# A nanobody against a bacterial HxlR-type helix-turn-helix protein

An arginine, the first of an adjacent pair in a surface loop, marked the site on this target, a bacterial HTH hxlR-type domain-containing protein. Around it lay helices and strands bearing a mixture of charged and hydrophobic side chains. The binder was a 124-residue nanobody, numbered here sequentially along its chain rather than by an antibody convention. Every structure and every effect on binding described below was computed, not measured.

Target sequence: MRWEELSEQPCSLARVLAILGDRWTLLVLRDCFLGVRRFDDFERSLGVTRHVLADRLKRLVEAEILAKVPYQERPLREEYRLTEKGMELYPAILSLVNWGDRHLAGVEGPPLEHVHKHCGQHMHGVLVCSECGEPLHARDVTVREGLFWKGRLLRRG

Starting nanobody: QVQLQESGGGLVQPGGSLRLSCAASGRDYSVLEMGWFRQAPGKGREFVASIIVILGITDYTDSVKGRFTISRDNAKNTMYLQMNNLKPEDTATYYCARNDSLYGSIRDEANNHWGQGTQVTVSS

Backbone model:
């Protein structure tokens, strides 16, 4: 499969990459989860050019992952806030961070410790089955055709 | 469960300096933003300064820029407000606040946890 055909595939990951498939976009999203909301703060935090940053923020707003919200009226000043749709990406970001903490941290250990508010413990994310709650690993999951392909298979006849 | 205790207020002459401290005690498991607000007699509470805890990014209301500095000692879980070149209009009760919500900011106040306040009086 050629690269230019990937975004046309009926593939949810490819569709996600059309929005998030850029290191600056993922780092902007990470900063949102650390409380960064303002253009100049993203720029200082990431060291990215203003052109690149503006483009990535625009894409996140168009995808409804972020929304522009006024925080001061005189003069009018706006900031970028996570939407509920954007909040749903946190488990994916956490999983990447957890993997990086385990495999890429140096002798000084992970940069941040994550704490679960309810139990108060240092923690990492565990992906579980939506139906039985058991932890999931790659060997525990198989796939089958979804509704998209059923119509196409019937037309082979 | 988090208790915020301000200290360092007092009476000071115009042009003087004070350093406010805000110590957090109890189970402070997560905080995204901390800050200072103030309330003068007969007025509403107003934003003074804030800090995004992990990144150290600061924000200030316009009237205190260049005179006030917010900082945090993460090892001691203590936030500071260094107030220089104080003016009579800075007279107020100063409140420490913290916020752990991604839905809003500390300026929105809706999800803030507050200290009891410390009085700062600037008069000749």
């Amino acid at each position: 499969m050629r690269w230019e055909e990937l975004s046309e595939q009926p593939c949810s990951l490819a569709r996600v990459l059309a929005i998030l498939g850029d290191r600056w976009t993922l780092l902007v999203l990470r900063d949102c989860f650390l409380g960064v909301r303002r253009f100049d703060d993203f720029e200082r935090s990431l060291g990215v050019t203003r052109h690149v940053l503006a483009d990535r923020l625009k894409r996140l707003v168009e995808a409804e992952i972020l929304a522009k919200v006024p925080y001061q009226e005189r003069p009018l000043r706006e900031e970028y806030r996570l939407t509920e749709k954007g909040m749903e990406l946190y488990p994916a970001i956490l999983s990447l961070v957890n993997w990086g903490d385990r495999h890429l941290a140096g002798v000084e250990g992970p940069p941040l410790e994550h704490v679960h508010k309810h139990c108060g413990q240092h923690m990492h994310g565990v992906l579980v089955c939506s139906e039985c709650g058991e932890p999931l690993h790659a060997r525990d999951v198989t796939v089958r055709e979804g509704l998209f392909w059923k119509g196409r298979l019937l037309r082979r006849g | 469960q988090v208790q915020l205790q301000e200290s360092g207020g007092g009476l000071v002459q115009p042009g003087g300096s004070l350093r406010l401290s805000c110590a957090a005690s109890g189970r402070d498991y997560s905080v995204l933003e901390m800050g200072w607000f103030r309330q003068a007699p007969g007025k509403g509470r107003e934003f003074v300064a804030s800090i995004i805890v992990i990144l150290g990014i600061t924000d200030y209301t316009d009237s205190v820029k260049g005179r006030f500095t917010i900082s945090r000692d993460n090892a001691k879980n203590t936030m500071y407000l260094q107030m220089n070149n104080l003016k009579p209009e800075d007279t107020a009760t100063y409140y420490c606040a913290r916020n752990d919500s991604l839905y809003g900011s500390i300026r929105d106040e809706a999800n803030n946890h507050w200290g009891q306040g410390t009085q700062v009086t600037v008069s000749s």

At the outset, the binder's E33, D59, D62, D100 and D108 formed salt bridges with the target's R37, R38, R77, K117 and R81, respectively. Each mutant was made from the running best, initially this starting design, and compared with it. All edits were to the binder.

## 1. S30G and G104A

S30 in CDR1 lay against target K117, and G104 in CDR3 made a backbone hydrogen bond to target R37. For the S30G/G104A variant, predicted affinity stayed about level, and neither edit was kept. A104 preserved the hydrogen bond, which needs no side chain. G30 only grazed K117, and binder D100 lost its salt bridge to that lysine, apparently at little net cost.

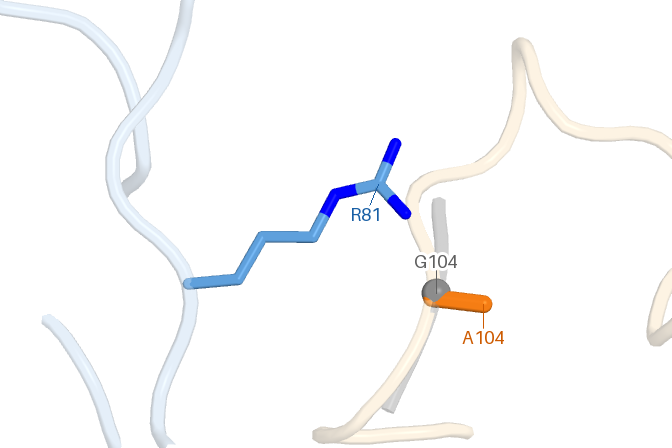
G104A near target R81, with the old side chain in gray, the new one in orange and target residues in blue. In every panel, a dashed line is a polar contact in that particular model; the text counts only contacts that most of the models share.

## 2. S30R and S105T

These edits replaced serines that rested on basic target residues, S30 on K117 and S105 in CDR3 on R37. Following S30R and S105T, the binder was expected to bind less tightly, and the pair was dropped. No reliable binding pose emerged. An arginine beside a lysine might be repelled, or a branched threonine might crowd CDR3, but there were no contacts to test either idea.

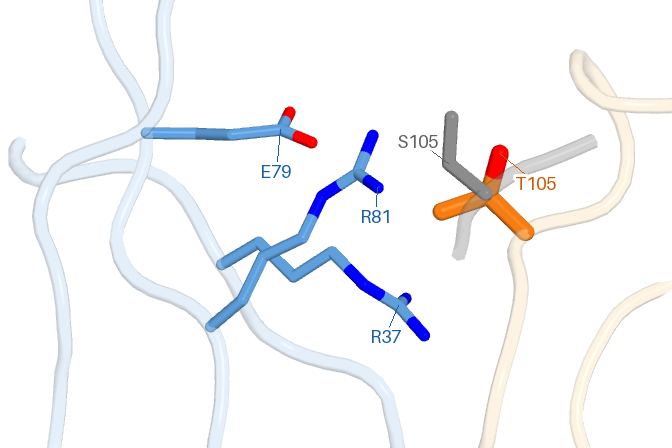
S105T with target R37, E79 and R81.

## 3. I57Y and D108E

I57 in CDR2 touched target D41, while D108 in CDR3 paired with target R81. The predicted affinity conferred by I57Y and D108E exceeded that of the running best, and both were carried forward. Y57 reached along the target helix over D41, R44 and S45, hydrogen-bonding to the S45 backbone. E108 kept the salt bridge and also packed against R81. Tyrosine offers both a broad ring and a hydroxyl, which plausibly suited this polar helix, although either edit could have contributed.

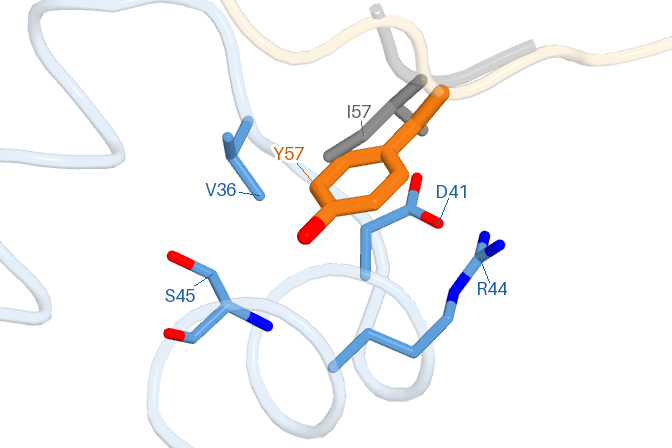
I57Y with target V36, D41, R44 and S45.

## 4. S30E and S105H

S30 still lay on target K117, and S105 now both touched target R37 and hydrogen-bonded to R81. With S30E and S105H, the modelled complex seemed more loosely bound, so neither was retained. E30 contacted K117 without forming a salt bridge. H105 hydrogen-bonded to target R37, E79 and R81, a richer network that did not explain the decline.

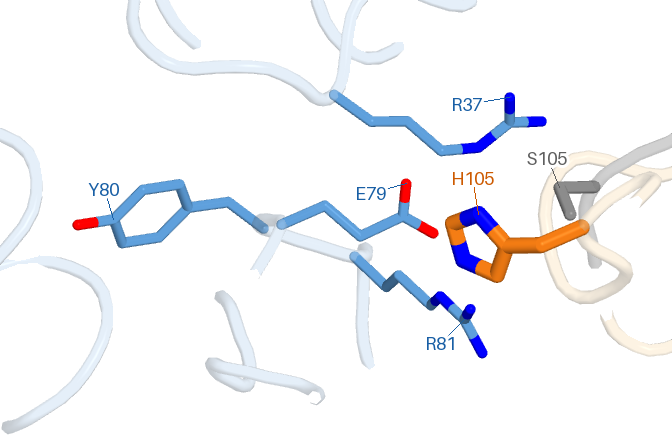
S105H with target R37, E79, Y80 and R81.

## 5. S30T and R107T

This mutant changed S30, beside target K117, and R107 in CDR3, which packed on target Y71 but sat near the like-charged R38. For the S30T/R107T variant, computed affinity fell, and the running best stood. T30 kept the lysine contact, while T107 stayed on Y71 and hydrogen-bonded to target R81. Removing an apparent repulsion had not sufficed; the long arginine may have offered something that threonine could not.

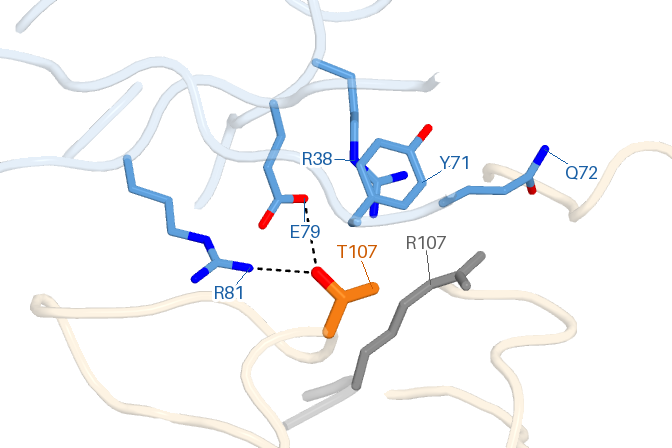
R107T with target R38, Y71, Q72, E79 and R81.

## 6. L55Y and L102P

L55 in CDR2 touched target V36, and L102 in CDR3 lay against target F33, L82 and M87. Following L55Y and L102P, the binder was predicted to bind more tightly, and this mutant became the running best. Y55 spread over target D31, L34 and V36 and hydrogen-bonded to D31, matching a hydrophobic patch with an acidic edge. P102 only brushed target C32 and F33. Proline may have stiffened the loop, but the effects of the two edits could not be separated.

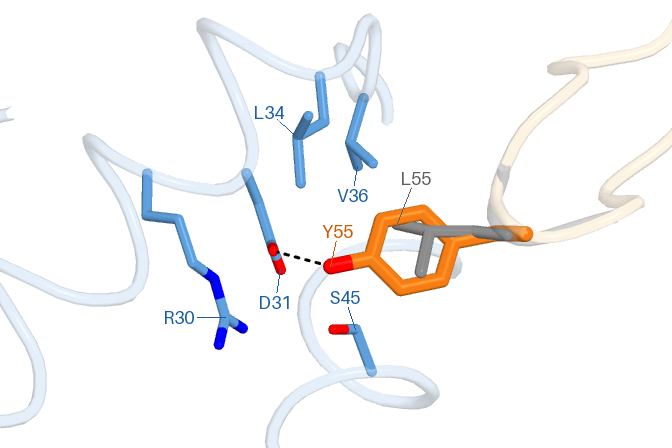
L55Y with target R30, D31, L34, V36 and S45.

## 7. Y55N and S101Y

Y55 covered target D31, L34 and V36, whereas S101 in CDR3 had no consistent partner. The predicted affinity conferred by Y55N and S101Y trailed far behind that of the running best, and both were discarded. The binder could not be placed with confidence. Asparagine was perhaps too short and polar to replace the ring, though added bulk at position 101 could equally have disturbed the fit.

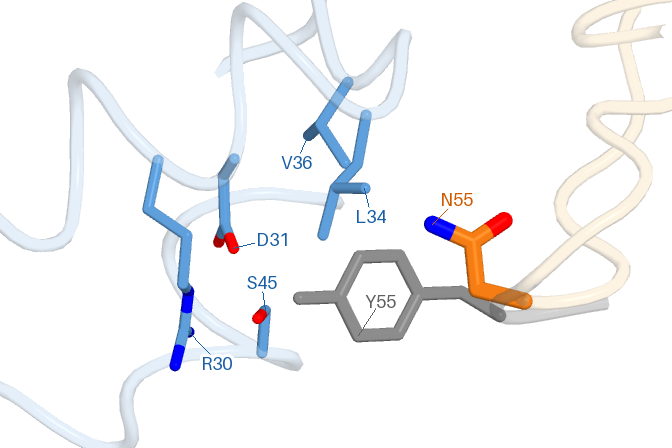
Y55N with target R30, D31, L34, V36 and S45.

## 8. E33Y and Y55H

Binder E33 in CDR1 formed a salt bridge with target R37, and Y55 hydrogen-bonded to target D31. With E33Y and Y55H, the complex seemed far more loosely bound in the prediction, and the edits were set aside. Again there was no dependable pose. Histidine's smaller ring may not have spanned the patch, and a tyrosine at 33 brought bulk while removing a charge; either could have been responsible.

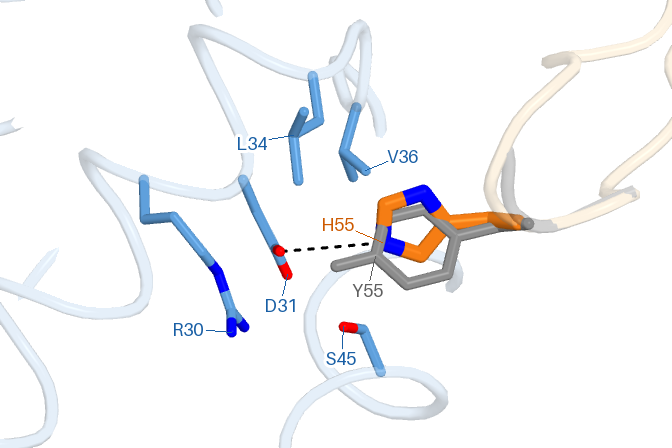
Y55H with target R30, D31, L34, V36 and S45.

## 9. S101D and Y103S

In CDR3, S101 made no lasting contact and Y103 leaned on target M87. For the S101D/Y103S variant, predicted affinity rose sharply, and both edits were adopted. S103 fitted against target L82 and M87, while D101 only skimmed R37 and M87.

Changes spread beyond the edited loop. Binder I52 gained contact with target V36 and D41, and the T58 backbone hydrogen-bonded to target R38, although binder E33 lost its salt bridge to R37. A smaller residue at 103 may have let the nanobody settle differently, and the aspartate may have suited the basic surroundings.

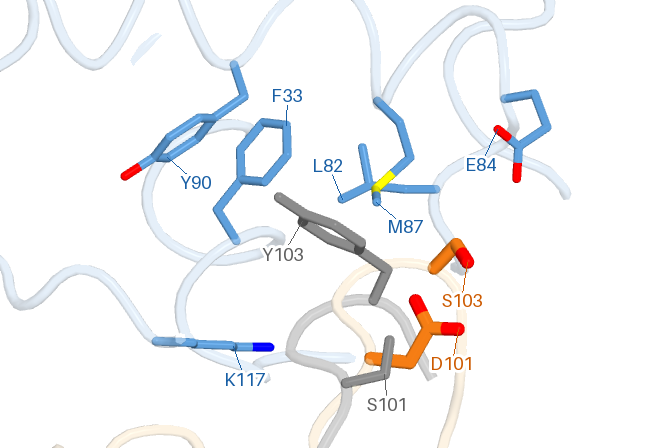
Y103S and S101D with target F33, L82, E84, M87, Y90 and K117.

## 10. E108D and N111Y

E108 paired with target R81, and N111, later in CDR3, had no regular contact. Following E108D and N111Y, the binder was expected to bind about as tightly as the running best, which remained in place. D108 kept the salt bridge, and Y111 scarcely reached R81. The shorter acid seemed adequate, while the new ring found little to rest on.

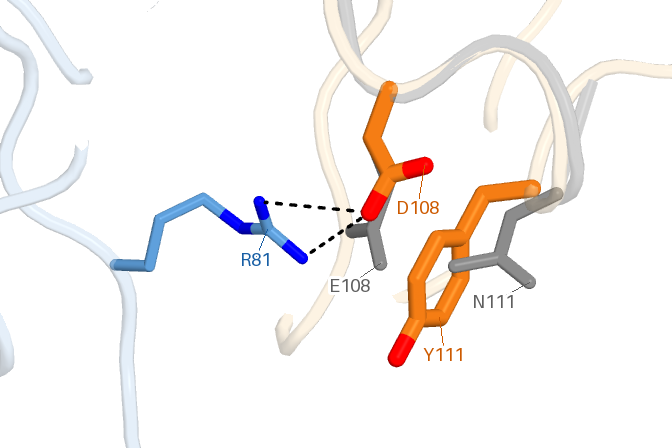
E108D and N111Y with target R81.

## 11. V31A and E108D

Binder V31 in CDR1 had no steady partner, and E108 was bridged to target R81. The computed affinity conferred by V31A and E108D roughly equalled that of the running best, and neither was kept. A31 likewise made no steady contact, and D108 again paired with R81. Together with the previous mutant, this suggested that the length of the acid mattered little.

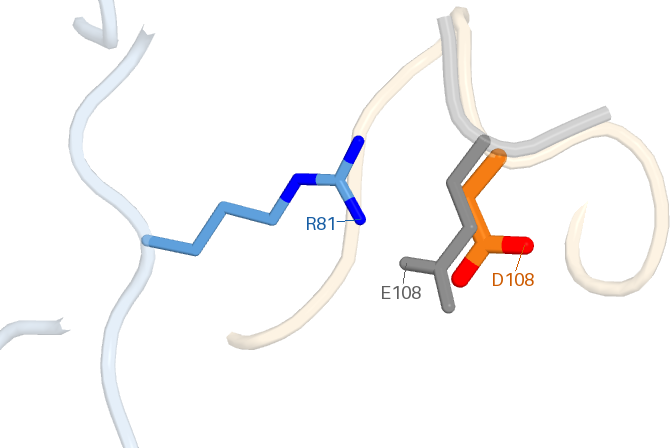
E108D with target R81.

## 12. Y57I and P102F

Y57 lay across target D41, R44 and S45. P102 by now packed on target F33 and M87 and made a backbone hydrogen bond to R37. With Y57I and P102F, the modelled complex seemed much more loosely bound, and both were rejected. I57 retained only D41. F102 added target L82 but lacked the backbone bond, and binder I52 and T58 lost their recently gained contacts. Reduced coverage of the helix, extra bulk in CDR3, or both, probably unsettled the fit.

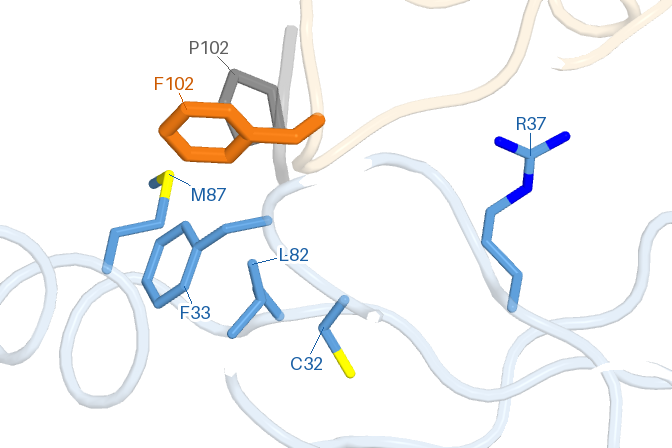
P102F with target C32, F33, R37, L82 and M87.

## 13. I52H and S103Q

I52 in CDR2 packed on target G35, V36 and D41, and S103 on target L82 and M87. For the I52H/S103Q variant, predicted affinity fell, and the running best was unchanged. H52 traded its packing for a hydrogen bond to the target L34 backbone. Q103 kept its packing and added hydrogen bonds to target R81, L82 and E84, but the backbone bonds from binder T58 and P102 disappeared. The new polar contacts apparently did not repay these losses.

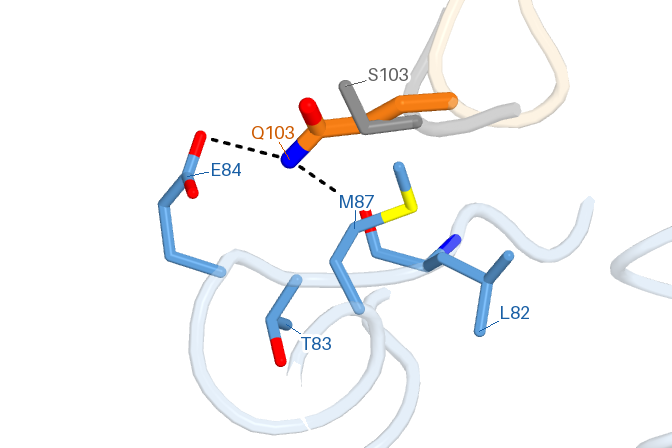
S103Q with target L82, T83, E84 and M87.

## 14. Y55E and Y57P

Both CDR2 tyrosines were replaced, Y55 over target D31, L34 and V36, and Y57 over D41, R44 and S45. Following Y55E and Y57P, the binder was predicted to bind less tightly, and the edits were abandoned. E55 still touched L34 and V36 and hydrogen-bonded to S45, but it put a negative charge near D31. P57 reached only D41. Repulsion and lost coverage were both plausible causes.

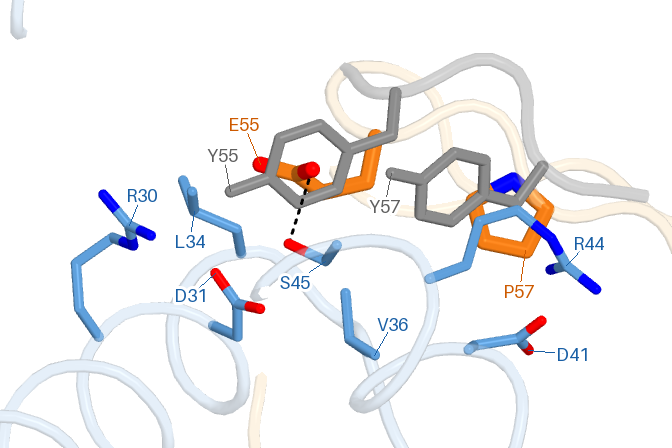
Y55E and Y57P with target R30, D31, L34, V36, D41, R44 and S45.

## 15. S30D and I52V

S30 touched target K117, and I52 touched target G35, V36 and D41. The expected affinity conferred by S30D and I52V about matched that of the running best, so the pair was not taken up. D30 lay against K117 with no salt bridge, and V52 kept only G35. A smaller aliphatic residue thus seemed tolerable at 52, unless the aspartate masked a loss.

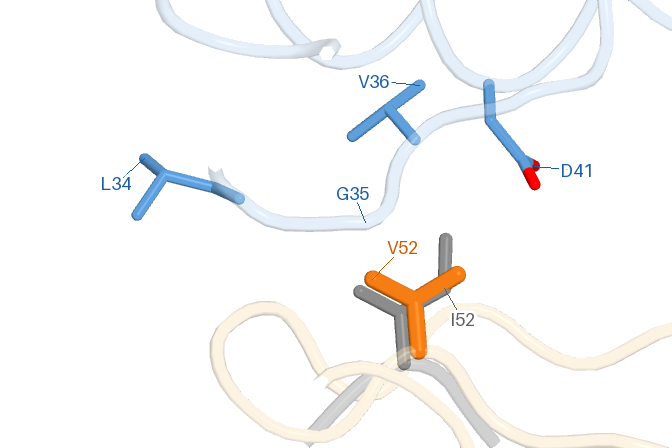
I52V with target L34, G35, V36 and D41.

## 16. Y57I and S103F

Y57 spanned target D41, R44 and S45, while S103 sat against target L82 and M87. With Y57I and S103F, the predicted complex seemed far more loosely bound, and neither edit survived. I57 again held only D41. F103 left L82, packing on target T83, E84 and M87 and making a backbone hydrogen bond to R81. Binder I52 lost V36 and D41, echoing the earlier Y57I mutant, so the shared edit was a likely contributor, though the ring at 103 may also have hurt.

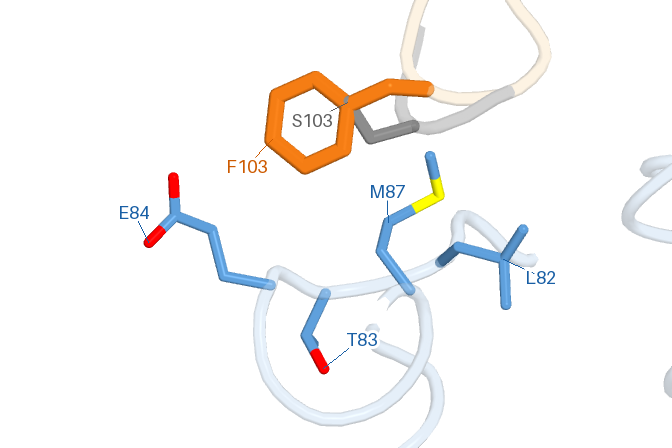
S103F with target L82, T83, E84 and M87.

## 17. Y57D and R107I

Y57 covered target D41, R44 and S45. R107 packed on target Y71 and, though still near R38, now formed a salt bridge with target E79. For the Y57D/R107I variant, computed affinity fell steeply, and both edits were dropped. D57 paired with R44 but sat close to the like-charged D41, and I107 kept Y71 while losing E79. A helix presenting both charges probably suited a neutral ring better than an acid, and the lost bridge may have added to the cost.

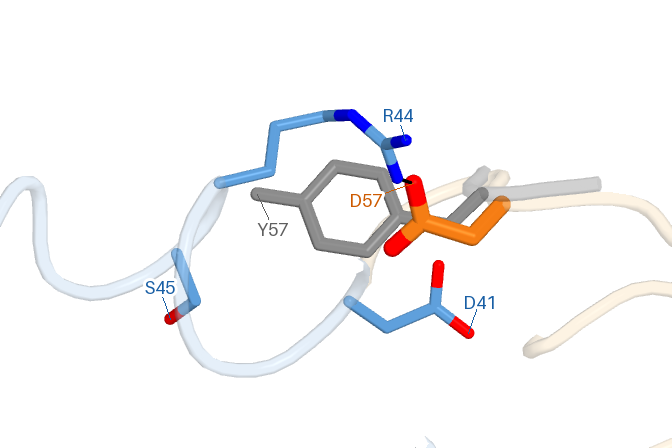
Y57D with target D41, R44 and S45.

## The final design

The best design overall was mutant 9, which carried L55Y, I57Y, S101D, L102P, Y103S and D108E. Its interface was modelled with confidence, and it was predicted to bind far more tightly than the starting nanobody.

Final nanobody: QVQLQESGGGLVQPGGSLRLSCAASGRDYSVLEMGWFRQAPGKGREFVASIIVIYGYTDYTDSVKGRFTISRDNAKNTMYLQMNNLKPEDTATYYCARNDDPSGSIREEANNHWGQGTQVTVSS

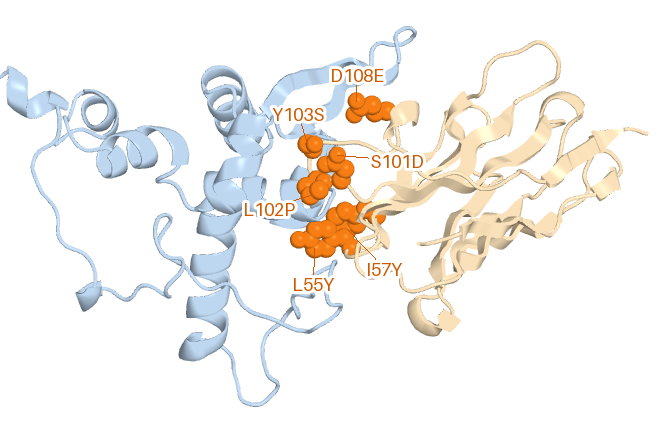
The whole final complex, with the target in pale blue, the binder in pale orange and side chains that differ from the start as orange spheres.

## What the target wants from a binder

Because edits came in pairs, these preferences were inferred from patterns across mutants. The predictions most consistently favored tyrosines in CDR2, one at 55 to cover target L34 and V36 and hydrogen-bond to D31, and one at 57 to span D41, R44 and S45. They also favored an aliphatic residue at 52, beside target G35.

In CDR3, they favored a compact D101, P102 and S103, with the latter two against target F33, L82 and M87, and the backbones of 102 and 104 bonding to R37. Serine at 105 and arginine at 107 engaged target E79, and either acid at 108 served for R81. Binder D59 and D62 supplied further salt bridges to target R38 and R77, while no edit in CDR1 came with a predicted gain.

The predictions argued against giving up either tyrosine, placing acids beside target D31 or D41, enlarging residues 102, 103 or 105, or replacing R107 with a shorter, neutral residue. Additional hydrogen bonds were not in themselves a sign of tighter predicted binding.